# Nanobody substitutions against an Okeania leucine-rich repeat protein

The target is a leucine-rich repeat domain-containing protein from Okeania.

Target sequence: MNFPKTNQQNQIPRRFRERIQVAKDKKLKELNLSNVSLSRDDEILTEIPTEVWKLEQLEVLNLRNNQLTNISESISKLTNLTRLYLGGNQLTTIPDSISKLRNLTGLDLSDNQLKNIPESISKLINLTGLYLGGNQLTNIPESITQLTNLIRLDLSDNQLTTIPDTNLRN

Starting nanobody, numbered sequentially along the chain: EVQLVESGGGLVQPGGSLRLSCTASGMFSFFPALGWYRQAPGNQRELAATIYSEGGYEYADSVKGRFTISRDKNTVYLQMNSLKPEDTAVYYCHLEQDEYDFKATDYWGQGTQVTVSS

Computed backbone of the complex, before any changes:
């Protein structure tokens, strides 16, 4: 009789456990837990390892091309993040606590399963790039117009019927 | 535009050595990963070795102790020692790069053939 282990450490690919340990030991500002789109299923994350939330020094967190379905509210602990890559996952929602990441300049949510974006996204006033392409969005909060520092807003490949009037005319 | 130019492949006897190089043009200073993947005929492309921007390394288990990855600015090298027939593959340079628009994208070279005769 074989039961899958329920210990999160035992479900994390060894290479990712090793990268997290190095980032912890050397207080690295960047952590790359991404895959290429050709990765095998046993090398892919279904949830963010809880040890990641202890790495409060992180400025860049790369989680591209995994199988994440949600983001823990604990993301709010990573207040030094300037770039967060979540593209190519299976996210259906984004937690309101994302608004605590006031230093974010780049947020990549492309190629997920998002049907909406929380109003609190407008609190990320330092965003210069926001990528939402390849989702299932039917609308965008009007408050997005408050992100006056955006130089890139990607809304391609969604189900939008209207787009808020922003300073991004291009 | 990003361009990756590989060189250094060839035919070698078992136990021999080759050194691959890849020069990336159009690369920004912010890149999550730069390294090498390989693909044997009929197989999926798989990691061989990569360098992360913070200085960490990753090797496939099948090449540990035999391959050494290194980097000099925008050029990445793969020193391949004690080559075996199972190392025969097309080796592709891979760049994961964060551009000024804050989206990471994967870039691939054209590939260089490594053949280890049996």
């Amino acid at each position: 009789m074989n039961f899958p282990k329920t210990n999160q450490q035992n479900q994390i690919p060894r290479r990712f456990r090793e990268r997290i340990q190095v980032a912890k030991d050397k207080k690295l500002k960047e952590l790359n837990l991404s895959n290429v789109s050709l990765s095998r299923d046993d090398e892919i994350l279904t949830e963010i390892p809880t040890e990641v939330w202890k790495l409060e020094q992180l400025e860049v967190l790369n989680l591209r091309n995994n199988q994440l379905t949600n983001i823990s509210e604990s993301i709010s602990k990573l207040t030094n993040l300037t770039r967060l890559y979540l593209g190519g996952n299976q996210l259906t929602t984004i937690p309101d606590s994302i608004s605590k990441l006031r230093n974010l300049t780049g947020l990549d949510l492309s190629d997920n399963q998002l049907k909406n974006i929380p109003e609190s996204i407008s609190k990320l006033i330092n965003l210069t790039g926001l990528y939402l392409g390849g989702n299932q969005l039917t609308n965008i909060p009007e408050s997005i117009t408050q992100l006056t520092n955006l130089i890139r807003l990607d809304l391609s490949d969604n189900q939008l019927t209207t787009i808020p009037d922003t300073n991004l005319r291009n | 535009e990003v361009q990756l130019v590989e060189s250094g492949g060839g035919l070698v006897q078992p136990g021999g050595s080759l050194r691959l190089s890849c020069t990336a043009s159009g690369m920004f200073s912010f890149f999550p990963a730069l390294g090498w993947y390989r693909q044997a005929p009929g197989n999926q492309r798989e990691l061989a070795a990569t360098i992360y921007s913070e200085g960490g390394y990753e090797y496939a288990d099948s090449v540990k102790g035999r391959f050494t990855i290194s980097r000099d600015k925008n050029t990445v090298y793969l020193q391949m020692n004690s080559l075996k027939p199972e190392d025969t593959a097309v080796y592709y340079c891979h760049l994961e790069q964060d551009e000024y628009d804050f989206k990471a994208t994967d870039y691939w070279g054209q590939g260089t053939q490594v053949t280890v005769s049996s």

All structures and binding outcomes here are computational predictions, not measurements.

## A104I

With A104I in CDR3, the nanobody is predicted to bind more tightly. Ala104 rests against the target's Arg64 and Tyr85, and its backbone hydrogen-bonds to Arg64. Isoleucine gives up that bond but extends the packing to Asn62, while the binder's Lys103 gains a salt bridge to target Asp108 and a hydrogen bond to Ser110. The larger hydrophobic side chain probably fills the space better. This design becomes the parent sequence.

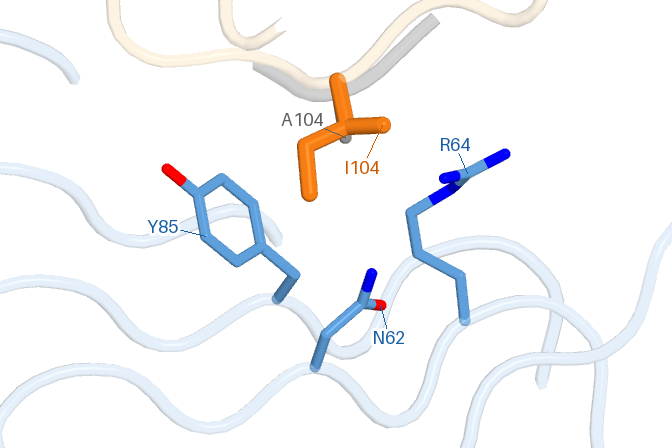
A104I beside Asn62, Arg64 and Tyr85, with the old side chain gray, the new one orange and target residues blue. Here and below, any dashes link polar atoms that lie close in one sampled model; the description keeps to bonds found in a majority of the models.

## K103P

The CDR3 substitution K103P is predicted to bind more weakly than the parent sequence. Proline still lies against the target's Tyr131 but lacks the charged tip that reaches Asp108 and Ser110. The binder's Asp101 also loses a salt bridge to target Arg152, so both lost polar contacts and a reshaped loop may contribute. Lys103 stays.

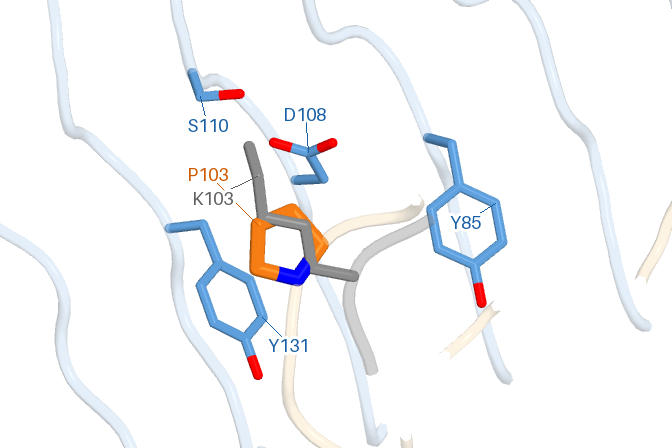
K103P with target Asp108, Ser110 and Tyr131.

## P32R and E96D

Combining P32R in CDR1 with E96D in CDR3 gives a design predicted to bind far more weakly. In the parent sequence, Pro32 only grazes the target's Asn32, whereas Glu96 hydrogen-bonds to Asn32 and Ser34 and pairs with Arg64. The variant cannot be placed reliably on the target. Aspartate may be too short, or arginine too bulky, but the effects cannot be separated. Neither is kept.

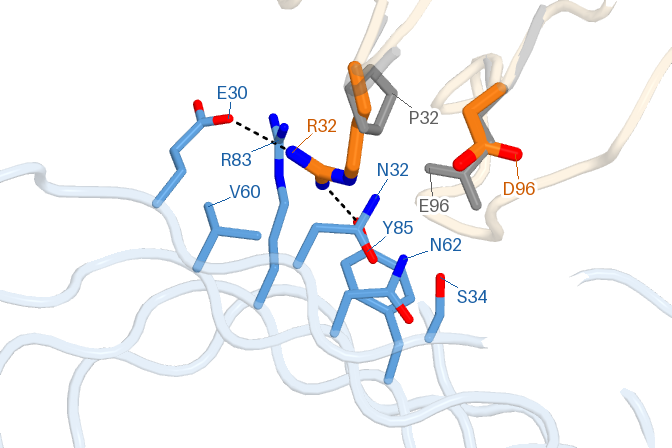
P32R and E96D near target Asn32, Ser34 and Asn62.

## A33P

A33P, in CDR1, is predicted to bind more weakly. Ala33 makes only a glancing contact with the target's Asn32, and proline makes no consistent one. Elsewhere, the binder's Phe30 leaves target Glu30, and its Glu96 loses the hydrogen bond to Ser34. Proline's constrained backbone may displace these residues, and the parent sequence keeps alanine.

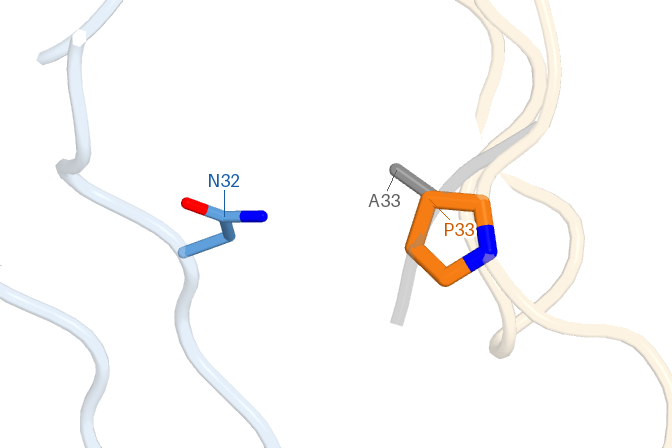
A33P beside target Asn32.

## E54G

Predicted binding is essentially unchanged by E54G in CDR2. Glu54 lies against the target's Leu28 and Glu30, bringing like charges together, while glycine hardly reaches either. Relief of that repulsion may offset the lost packing and the salt bridges that disappear from CDR3. The substitution is not carried forward.

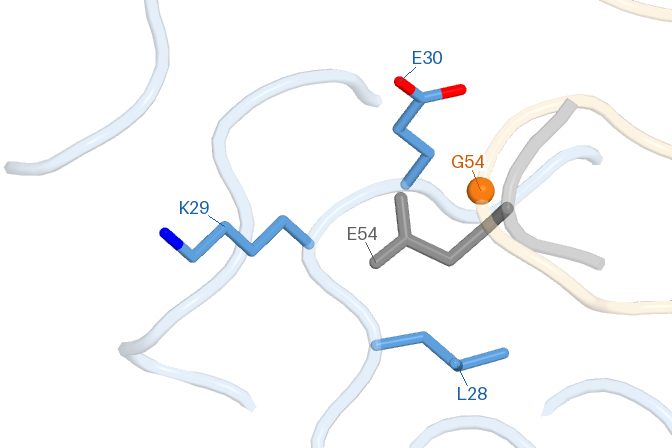
E54G with target Leu28, Lys29 and Glu30.

## S53R

The design carrying S53R, also in CDR2, is predicted to bind more tightly. Ser53 hydrogen-bonds to Glu30 on a target strand; arginine instead lies against that glutamate and forms a salt bridge with it. The binder's Glu54 gains a hydrogen bond to the backbone of Glu30, although its Phe30 loses contact there. Charge complementarity is the likely benefit, and this becomes the parent sequence.

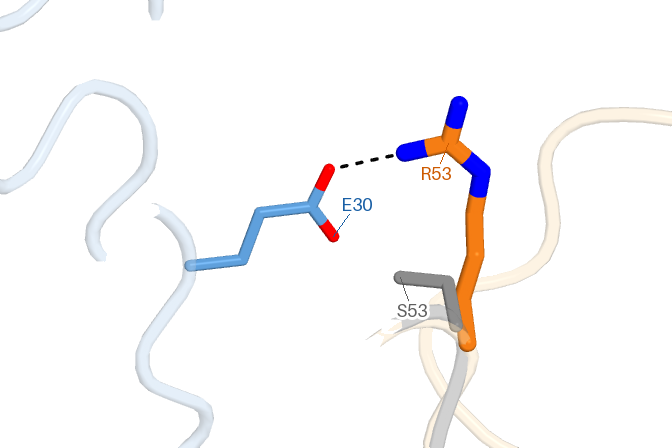
S53R beside target Glu30.

## P32S and F102W

Together, P32S in CDR1 and F102W in CDR3 are predicted to make the nanobody bind more tightly. Ser32, like the proline before it, only skims the target. Phe102 rests on the target's Arg83, while tryptophan also covers Thr105 and Gly106 and hydrogen-bonds to Thr128. A broader ring with a hydrogen-bond donor plausibly suits this patch, but neither substitution is tested alone, so the gain belongs to the pair. Both enter the parent sequence.

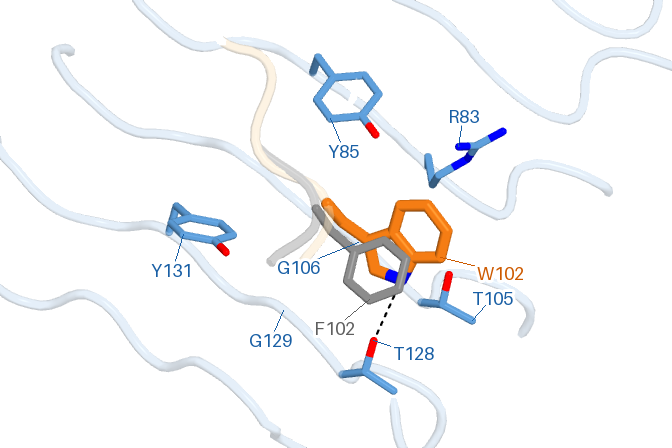
F102W with target Arg83, Thr105, Gly106 and Thr128.

## D98Y and W102R

The CDR3 pair D98Y and W102R leaves predicted binding about level. Asp98 forms a salt bridge with the target's Arg83 and a hydrogen bond with Tyr85; tyrosine instead contacts Val60 and Tyr85 and hydrogen-bonds to Glu30. Arg102 covers much of tryptophan's patch and hydrogen-bonds to Thr105 and Thr128, but brings positive charge near Arg83. The binder's Lys103 also loses its polar contacts. Gains and losses appear to cancel, and the parent sequence stands.

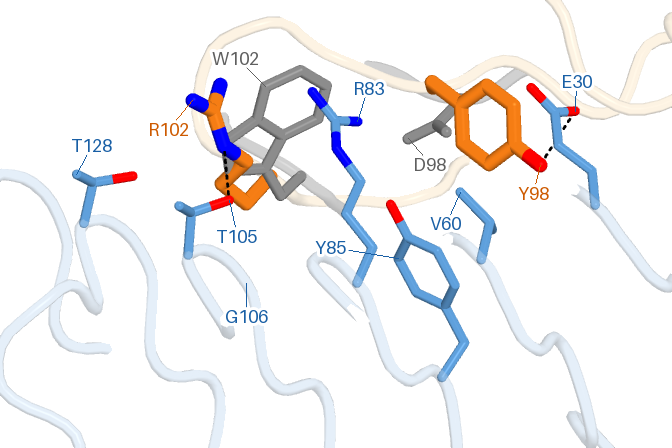
D98Y and W102R among target Glu30, Arg83, Tyr85 and Thr128.

## E54D and W102R

When E54D in CDR2 accompanies W102R, the design is predicted to bind more weakly. Glu54 in the parent sequence hydrogen-bonds to the target backbone at Lys29 and Glu30; the shorter aspartate pairs with Arg19 instead. Arg102 now leaves tryptophan's patch and sits against the target's like-charged Arg152, and the binder's Lys103 loses its salt bridge. Either substitution could be responsible, and both are discarded.

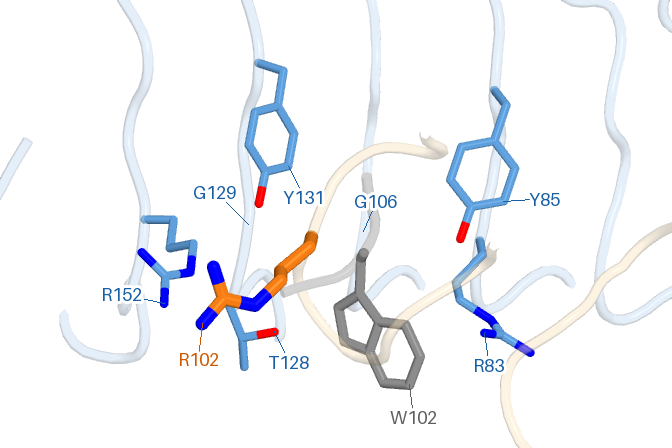
W102R with target Arg83, Thr128 and Arg152.

## D98Y

On its own, D98Y is predicted to bind about as tightly as the parent sequence. Tyrosine again trades aspartate's salt bridge with target Arg83 for packing on Val60 and Tyr85 and a hydrogen bond to Glu30. The binder's Trp102 gains a backbone hydrogen bond to Tyr85 but lets go of Thr105, Gly106 and Thr128. Position 98 seems able to use either chemistry, and aspartate is retained.

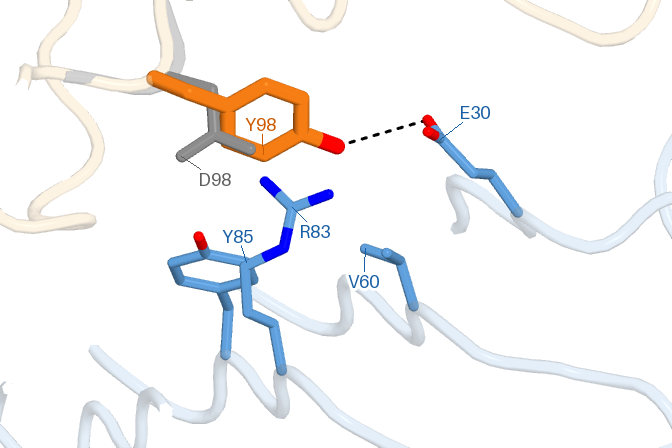
D98Y with target Glu30, Val60, Arg83 and Tyr85.

## E54D and D98Y

Pairing E54D with D98Y yields a nanobody predicted to bind more weakly. Asp54 again exchanges glutamate's backbone hydrogen bonds for a salt bridge to the target's Arg19. Tyr98 contacts only Tyr85, and the binder's Trp102 and Lys103 lose polar contacts. Since D98Y alone is neutral, E54D is implicated, at least in this pairing. Glycine at 54 is tolerated before those backbone bonds appear, so glutamate's reach may matter mainly alongside Arg53. Neither substitution is kept.

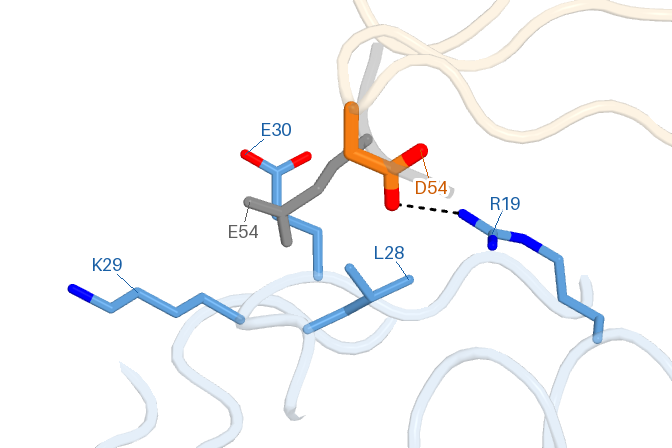
E54D with target Arg19, Lys29 and Glu30.

## S32L and Y52H

S32L in CDR1 with Y52H in CDR2 is predicted to bind more weakly. Leucine, like serine, stays at the fringe of the interface. Tyr52 lies against the target's Arg19 and Asn32 and hydrogen-bonds to Arg19, whereas histidine keeps only the packing on Arg19. The smaller ring may fail to span this helix and strand, though leucine could share the cost. The parent sequence is unchanged.

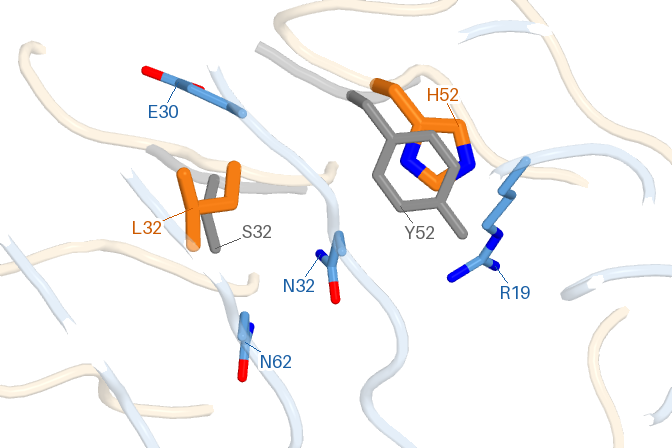
S32L and Y52H near target Arg19, Glu30, Asn32 and Asn62.

## Y52D

With Y52D alone, the nanobody is predicted to bind far more weakly. Although its charge might seem to suit the target's Arg19, aspartate holds no lasting contact where tyrosine engages both Arg19 and Asn32. The binder's Glu54 also loses its hold on Lys29 and Glu30. This suggests that the long aromatic side chain seats CDR2, and Tyr52 remains.

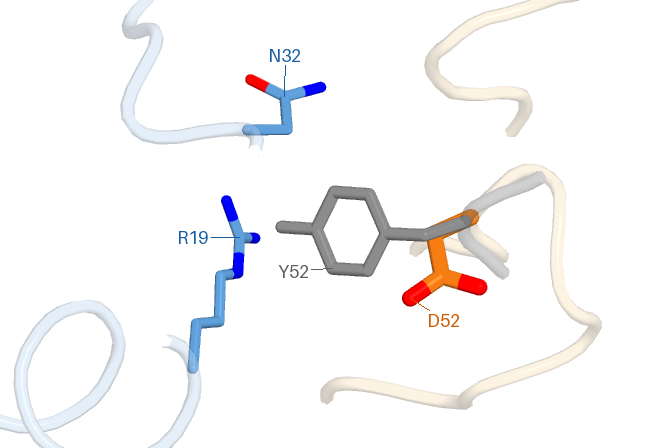
Y52D with target Arg19 and Asn32.

## D106R

D106R, a charge reversal in CDR3, is predicted to bind far more weakly. Asp106 forms a salt bridge with Arg64 in a target loop. The arginine variant has no dependable modelled placement, so its contacts cannot be read. Replacing attraction with repulsion is a likely cause, and the substitution is dropped.

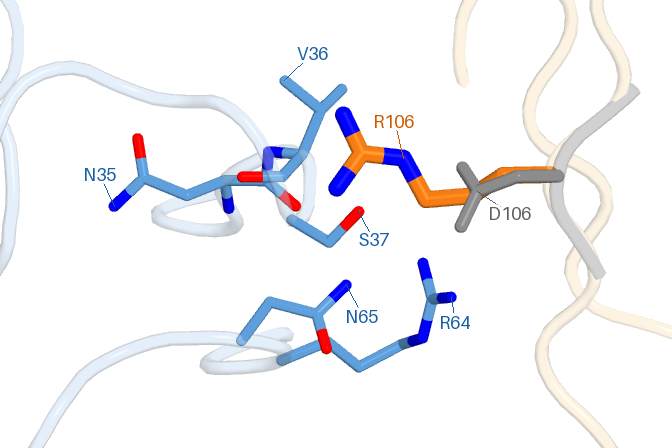
D106R laid onto the earlier design's pose, near target Val36, Arg64 and Asn65.

## R53G and D98H

The design with R53G in CDR2 and D98H in CDR3 is predicted to bind more weakly. Glycine removes Arg53's salt bridge to the target's Glu30. His98 hydrogen-bonds to Glu30 and leans on Tyr85, but lacks aspartate's pairing with Arg83. The earlier gain from S53R and the tolerance of D98Y make the lost arginine the likelier cause, although histidine is not tested separately. Neither is adopted.

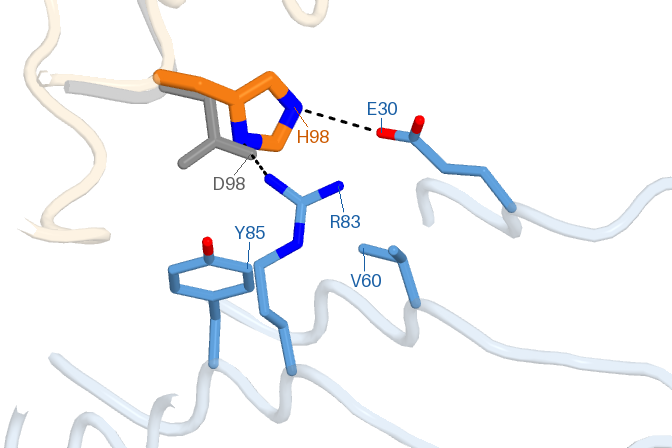
D98H with target Glu30, Val60, Arg83 and Tyr85.

## Y100P

Y100P in CDR3 makes little difference to predicted binding. Tyr100 only brushes the target's Ile151, and proline has no persistent contact, so there is probably little to lose. The parent sequence keeps tyrosine.

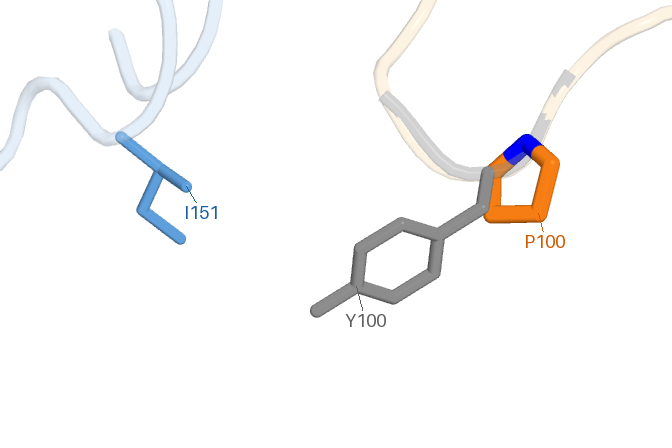
Y100P beside target Ile151.

## G55R

After G55R in CDR2, the nanobody is predicted to bind far more weakly. Gly55 just reaches the target's Val22 and Leu28, arginine only grazes Lys26, and the binder's Trp102 loses contact with Thr105. These small changes do not explain so large an effect, though the loop may need glycine's backbone freedom. Gly55 is retained.

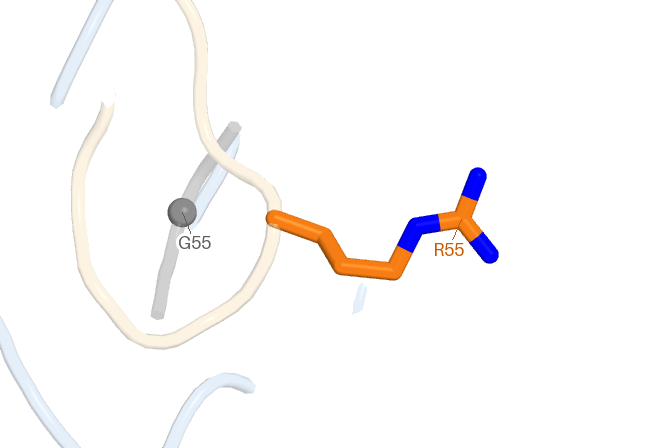
G55R, with the old binder laid onto the new pose and no target residue close enough to draw.

## D106S

The CDR3 substitution D106S is predicted to bind far more weakly. Serine loses aspartate's salt bridge to the target's Arg64 and finds no stable replacement, and the binder's His94 comes away from Val36. Because a neutral residue is costly here as well as a positive one, the acidic group itself appears important. Asp106 stays.

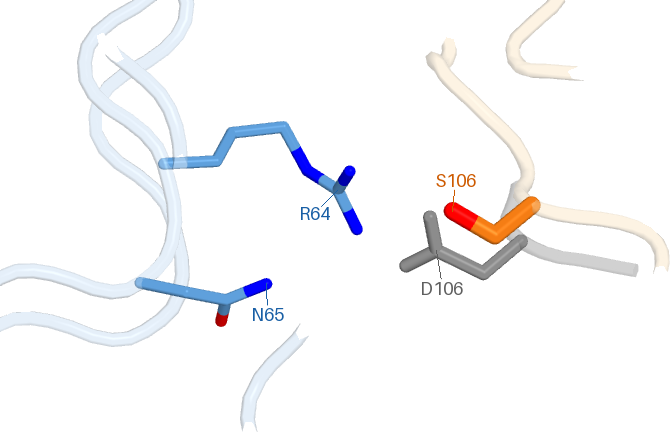
D106S with target Arg64 and Asn65.

## What this target asks of a binder

The best design combines P32S, S53R, F102W and A104I and is predicted to bind far more tightly than the starting nanobody, with a confidently modelled interface.

Final sequence: EVQLVESGGGLVQPGGSLRLSCTASGMFSFFSALGWYRQAPGNQRELAATIYREGGYEYADSVKGRFTISRDKNTVYLQMNSLKPEDTAVYYCHLEQDEYDWKITDYWGQGTQVTVSS

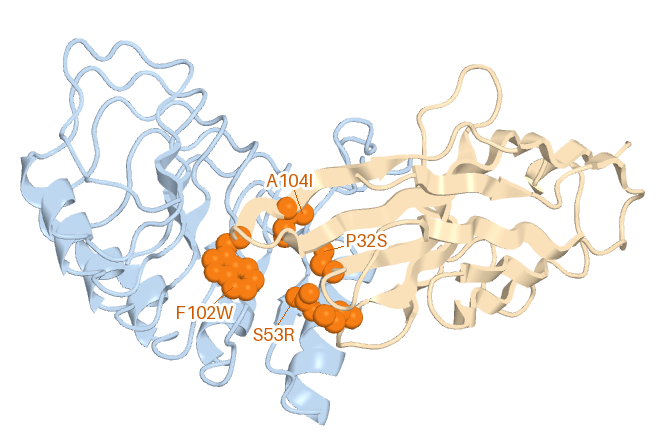
The final complex, with the target pale blue, the binder pale orange and side chains that differ from the start as orange spheres.

In CDR3, the predictions favor an acid at 106 facing the target's Arg64, a larger hydrophobic residue at 104 against Arg64 and Tyr85, and lysine at 103 reaching Asp108 and Ser110. Glu96 also pairs with Arg64, and Trp102 covers the patch from Arg83 to Thr128, although both are only ever changed alongside another residue. Positions 98 and 100 are more forgiving.

In CDR2, they favor tyrosine at 52 across the target's Arg19 and Asn32, arginine at 53 against Glu30, glutamate rather than aspartate at 54, and glycine at 55. The binder's Tyr37, Arg45, His94 and Trp108 pack against the target loop bearing Val36 and Leu38, but their importance is untested.

The predictions argue against removing or reversing the charge at 106, shortening Tyr52, putting arginine at 55, or introducing proline at 33 or 103. A position with little direct contact may still matter, perhaps by holding a loop in the shape its neighbors need.